Q: The target is a cupin type-2 domain-containing protein from Phanerochaetaceae, possibly just one domain of it: MTANRDSLPYRISTSELPAESFRTIPHPLNPECIRQSFSLGDACGLTKLGVHVCRVAPHTQSSVLHWHSNEDEWIYILEAGGSGATVIIQAGDDAALKEEKAQKGDFFAFPAGKRISHALRAGDQELVYLCSGSRLEMDVCTYPSVGKSLVIDRTKGGSNWFVNESAKERW

The starting design is a 78-residue minibinder: MLSRAEQFEEIVELIINAVEEQLPEDASYEEFVDIAQEVSAKVSEKRGLSRQDQAFINGDALYDLGERYGWADFLLSE

Here is the predicted structure of the unmutated complex.
Amino acid sequence: MTANRDSLPYRISTSELPAESFRTIPHPLNPECIRQSFSLGDACGLTKLGVHVCRVAPHTQSSVLHWHSNEDEWIYILEAGGSGATVIIQAGDDAALKEEKAQKGDFFAFPAGKRISHALRAGDQELVYLCSGSRLEMDVCTYPSVGKSLVIDRTKGGSNWFVNESAKERW
Amino acid sequence: MLSRAEQFEEIVELIINAVEEQLPEDASYEEFVDIAQEVSAKVSEKRGLSRQDQAFINGDALYDLGERYGWADFLLSE
């Protein structure tokens, strides 16, 4: 079977995406963390990394704070409003949370394996950003604040599942 | 007399059904995406959809299939 991605576009105008193109995604570990997302990468046939345009309603958090063992992730702020948005940082799994201003034009990079958990929160106006992450065969996304990890297994026969950190046993 | 949205939903269901007929039980993520994108492209082209409409249909089908098969990539974009 031959994949034929030649018919998919190389260009999508995000400024012209209808609202119904976005999927509302409450986070499975905290449904109050909600974003609306459209996968630019998947729509255009990318497979080696994800690229999404995301919208977050005022005063709403984008995700549960997390870091990836095997995914380089970046975020670029497209719109944050005059008051700006907030990036929430936990630099180390046991560290205190730190909040920093985030505004249009900011770029954030979260290299694979670096234990800097992060999430965004919209201010008084809608937050719009691009986010991207590499899609290697195996990854673990850790959510220190809720004691869980998501194991991502993209290999043959693999699947994705949550694991309680408290259930871990040493080798 | 289907609305545009109802027509898109019908096409997405056709794609999902065709993917599920072809998808190996032990498919990798790459195999899943390759099959889904190929089916989506063929169905959309057969229906004469614009490239923008093909992208929307592909995105919707991948989200729905990802939810069914537990591929976090489409549900958790971060």

How does it sit?

A: Every structure and binding outcome here is a prediction; nothing has been measured. The binder's second helix and the preceding loop meet target Arg5, Arg135 and Arg154 to Gly157, largely through salt bridges and hydrogen bonds. Its third helix lies across target Leu17, Arg23, Phe38 and Asp42, and its tail reaches target His27, Pro28 and Arg35.

Q: Binder Leu76 rests against target His27 and Pro28. Would Leu76 to Gln be predicted to mature affinity?

A: No, predicted affinity stays flat. Gln76 only grazes target Arg35 and His52, so the leucine's packing seems dispensable.

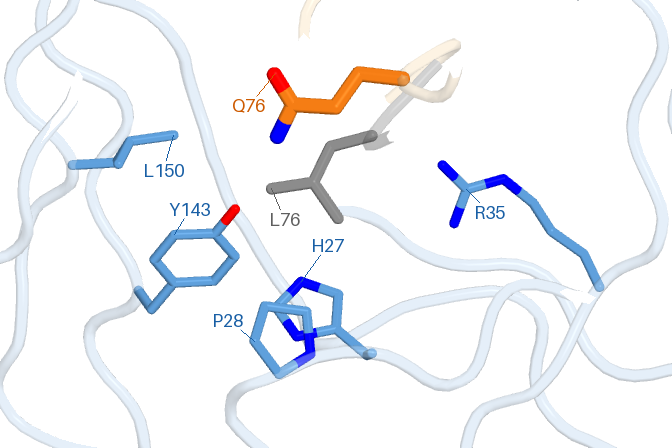
Leu76 to Gln near target His27, Pro28 and Arg35, with the old side chain gray, the new one orange and target residues blue. These views use one predicted model apiece and draw its polar contacts as dashes; the description keeps to bonds found in a majority of the models.

Q: Binder Gln37 packs against and hydrogen-bonds to target Arg5. Is Gln37 to Ser a predicted improvement over the parent sequence?

A: No, it's on par. The shorter serine hardly reaches Arg5, but new packing elsewhere, including binder Val33 on target Thr47, may compensate.

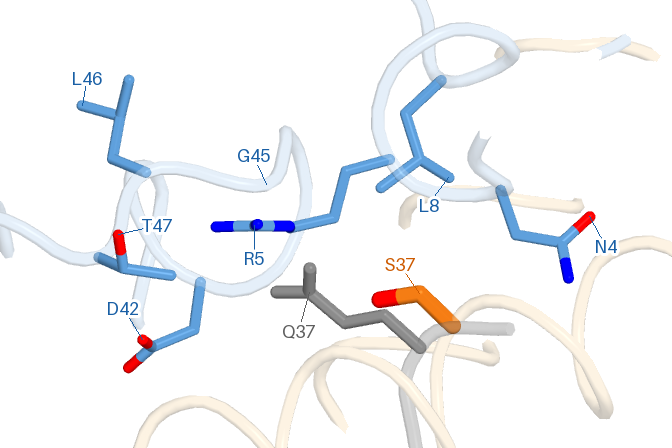
Gln37 to Ser near target Asn4, Arg5 and Leu8.

Q: Binder Phe56 touches target Leu17, Ser21 and Phe38. Is the binder improved by Phe56 to Tyr?

A: It appears not; predicted binding hardly changes. Tyr56 keeps only Ser21, suggesting that the full hydrophobic contact is not essential.

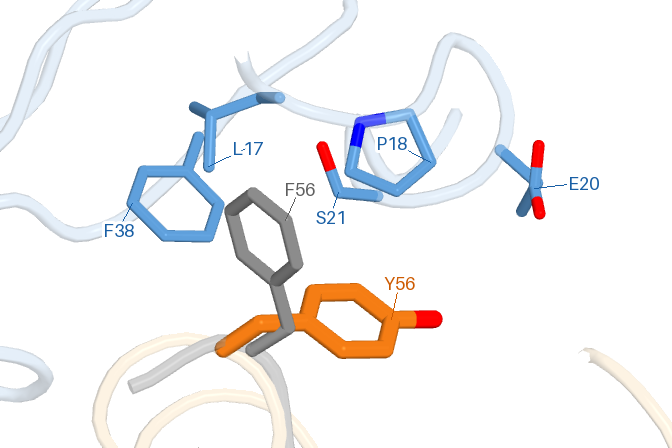
Phe56 to Tyr near target Leu17, Ser21 and Phe38.

Q: Binder Tyr63 lies against target Arg23 and Ile25. Can the Tyr63 to Glu variant out-bind the parent sequence?

A: No, the predictions have it tying. Glu63 still touches Arg23 and hydrogen-bonds to target His52, but sits near the negative charge of target Asp42. Gain and repulsion may cancel.

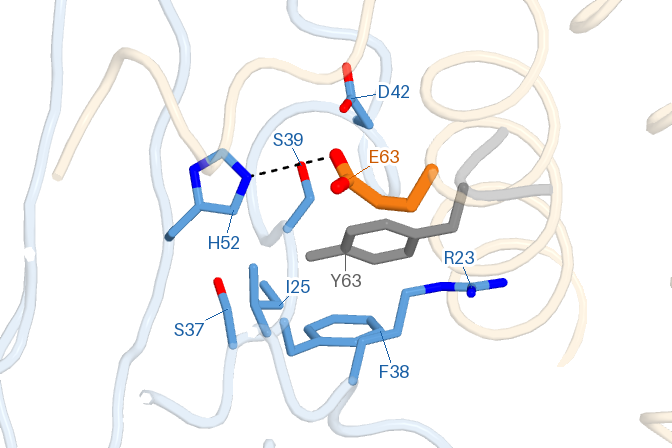
Tyr63 to Glu near target Arg23, Ile25, Asp42 and His52.

Q: Back to binder Leu76, on target His27 and Pro28. Is the predicted effect of Leu76 to Arg enhancing, neutral or detrimental?

A: Neutral. Arg76 merely brushes target Arg35, His52 and Leu150. With glutamine also tolerated, this side chain probably contributes little.

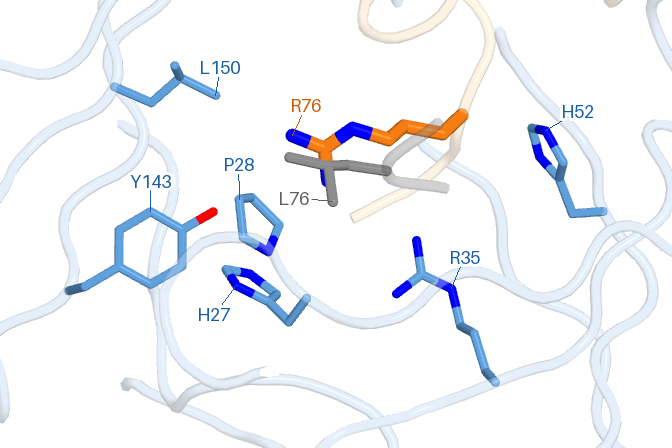
Leu76 to Arg near target His27, Pro28, Arg35 and His52.

Q: Binder Asp73 forms salt bridges with target Arg135 and Arg154. I only have budget for variants that improve binding. Does Asp73 to Glu qualify?

A: It doesn't; predicted binding is flat. Glu73 loses both bridges and just skims target Asn160, so those bridges may matter less than they appear to.

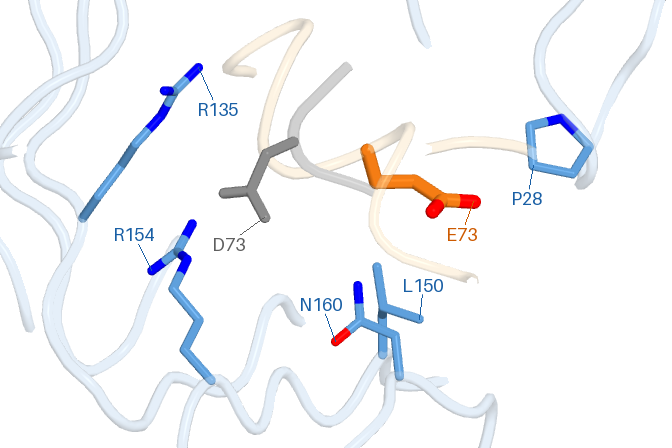
Asp73 to Glu near target Arg135, Arg154 and Asn160.

Q: Take binder Phe56 again, on target Leu17, Ser21 and Phe38. Would Phe56 to Leu count as affinity-maturing?

A: No, computed affinity holds steady. Leu56 packs against target Pro18 and Phe38. This patch seems to accept several large, mostly nonpolar side chains, aromatic or not.

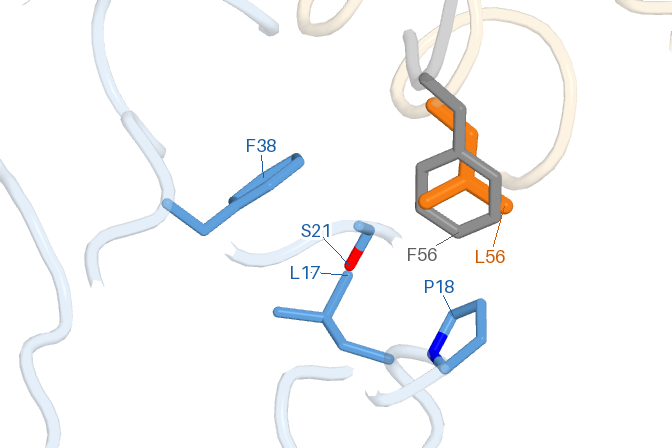
Phe56 to Leu near target Leu17, Pro18 and Phe38.

Q: Binder Ser77 makes only glancing contact with target Arg35, His52 and Cys131. Does Ser77 to Gln improve on the parent sequence?

A: No, it is predicted to be about equal. Gln77 hydrogen-bonds to target Arg135, but binder Asp73 loses its bridge to that arginine, perhaps an even trade.

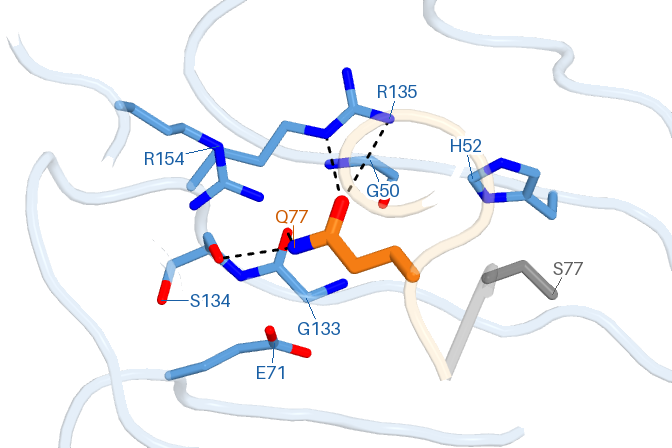
Ser77 to Gln near target His52 and Arg135.

Q: Binder Asp64 has a salt bridge with target Arg23. Does Asp64 to Glu make a better binder?

A: It appears not; predicted binding worsens. Glu64 has no lasting target contact, and several contacts elsewhere disappear. The charge is unchanged, so the extra methylene probably puts the carboxylate out of position.

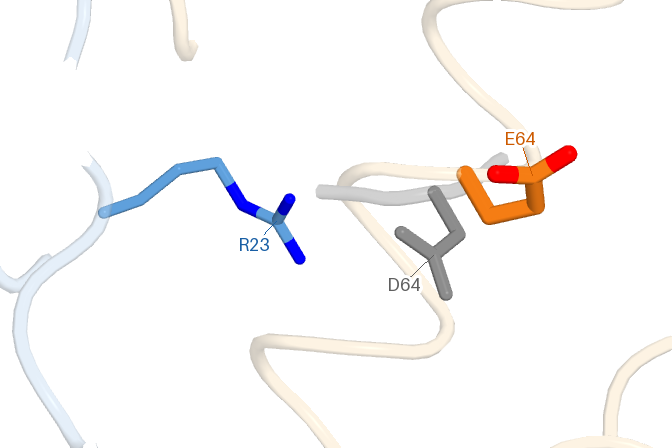
Asp64 to Glu beside target Arg23.

Q: Binder Asp60 also pairs with target Arg23, through a salt bridge and a backbone hydrogen bond. Can Asp60 to Ala out-bind the parent sequence?

A: Yes, it is predicted to, and it becomes the parent sequence. Ala60 simply packs against Arg23, while the binder's first helix engages: Arg4 bridges to target Glu20, and Phe8 touches target Glu20 and Ser21. Removing a charge from this spot may let that helix settle against the target.

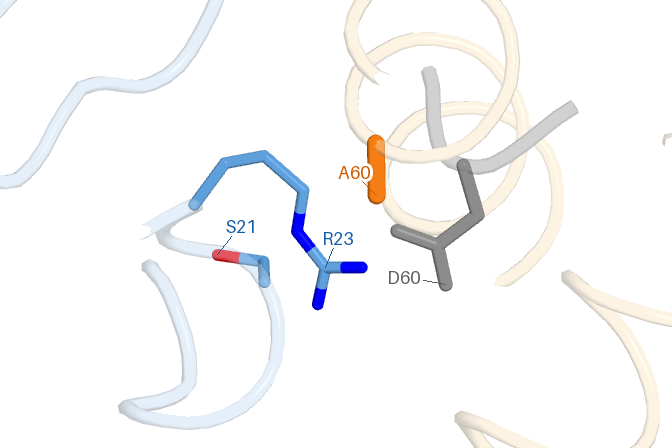
Asp60 to Ala near target Ser21 and Arg23.

Q: Binder Glu31 forms a salt bridge with target Lys156. How would you classify the predicted effect of Glu31 to Asp?

A: Detrimental. Asp31 keeps the bridge, but binder Tyr63 loses target Ser37 and His52, and binder Asp73 loses its bridge to target Arg154. Reaching the lysine with a shorter side chain may shift the whole binder.

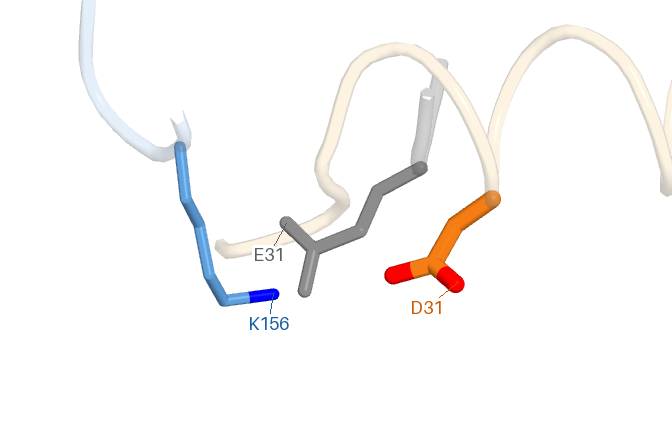
Glu31 to Asp beside target Lys156.

Q: Binder Glu45, in the second helix, has no steady partner on the target. Does Glu45 to Ala earn a place in my budget?

A: It qualifies; predicted binding goes up, and the edit joins Ala60 in the parent sequence. Ala45 makes no steady contact either, so any effect is probably indirect. Alanine favors helices, and along this one binder Val33 gains target Thr47 while binder Gln37 gains target Leu8 and Gly45, though some contacts elsewhere are lost.

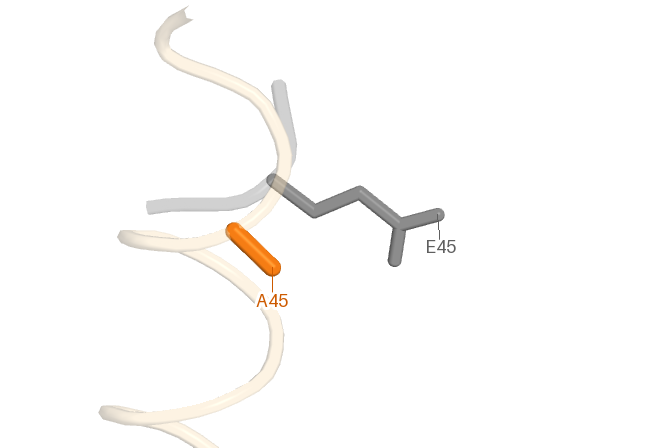
Glu45 to Ala, with no target residue close enough to be drawn.

Q: Binder Trp71 leans on target Arg154. Would Trp71 to Asn mature affinity?

A: No, modelled affinity is about the same. Asn71 scarcely touches target Asn160, which suggests the large ring adds little.

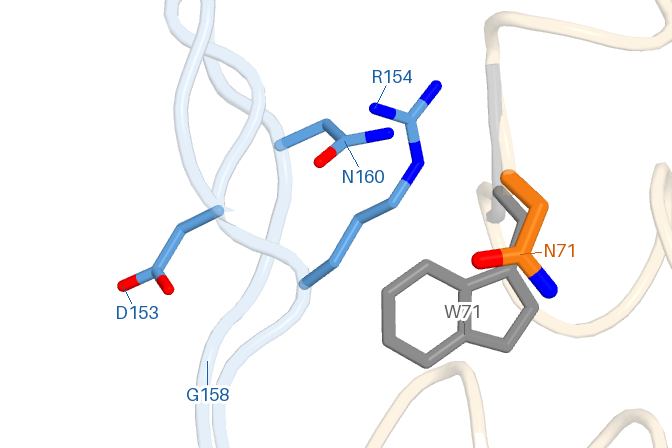
Trp71 to Asn near target Arg154 and Asn160.

Q: Binder Val33 now sits against target Thr47. Is Val33 to Leu an improvement over the parent sequence?

A: Yes, a predicted improvement, and it is carried forward. Leu33 touches the same threonine and a few hydrogen bonds elsewhere vanish, so the contacts don't explain the gain. Leucine may fill the space better, or suit the helix better than beta-branched valine.

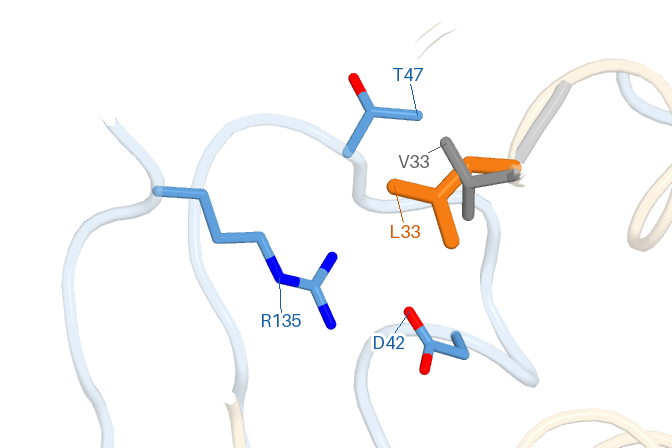
Val33 to Leu near target Asp42, Thr47 and Arg135.

Q: Binder Ala72, in the fourth helix, has no steady target contact. Is the binder improved by Ala72 to Gly?

A: It appears not; predicted binding weakens. Gly72 only grazes target Asn160, and binder Gln37 loses its hydrogen bond to target Arg5 and its packing on target Leu8 and Gly45. Glycine's flexibility may loosen the helix and unsettle the fit.

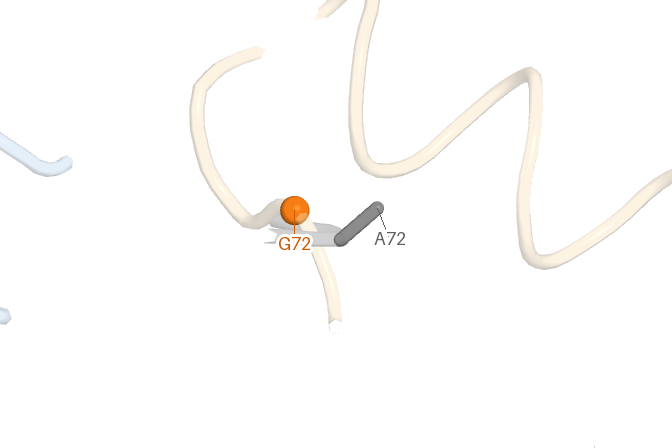
Ala72 to Gly, with no target residue close enough to be drawn.

Q: Which design is best overall?

A: The one combining Asp60 to Ala, Glu45 to Ala and Val33 to Leu. It is predicted to bind far better than the start, with a confidently modelled interface: MLSRAEQFEEIVELIINAVEEQLPEDASYEEFLDIAQEVSAKVSAKRGLSRQDQAFINGAALYDLGERYGWADFLLSE

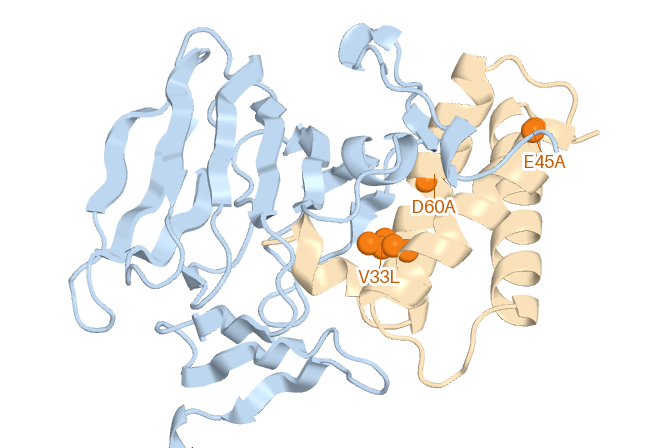
The final complex, with the target pale blue, the binder pale orange and the side chains that differ from the start as orange spheres.

Q: What does this target want from a binder?

A: The predictions favor acids of the right length facing its basic residues: binder Asp64 at target Arg23, and binder Glu31 at target Lys156. Swapping either for the other acid is predicted to weaken binding. They also favor a small, uncharged alanine at binder position 60, leucine at 33 against target Thr47, and helix-friendly alanine at 45 and 72, away from direct contact.

Binder Asp26 and Tyr29 hold the target's Arg154 to Gly157 loop, binder Asp34 pairs with target Arg5, and binder Arg4 and Phe8 meet target Glu20, although none of these is tested by an edit. Binder position 56 accepts phenylalanine, tyrosine or leucine, and positions 37, 63, 71, 73, 76 and 77 tolerate the substitutions tried.

The predictions argue against glycine at 72, against restoring the acids at 45 and 60, and against assuming that every salt bridge helps or that a conservative edit is harmless.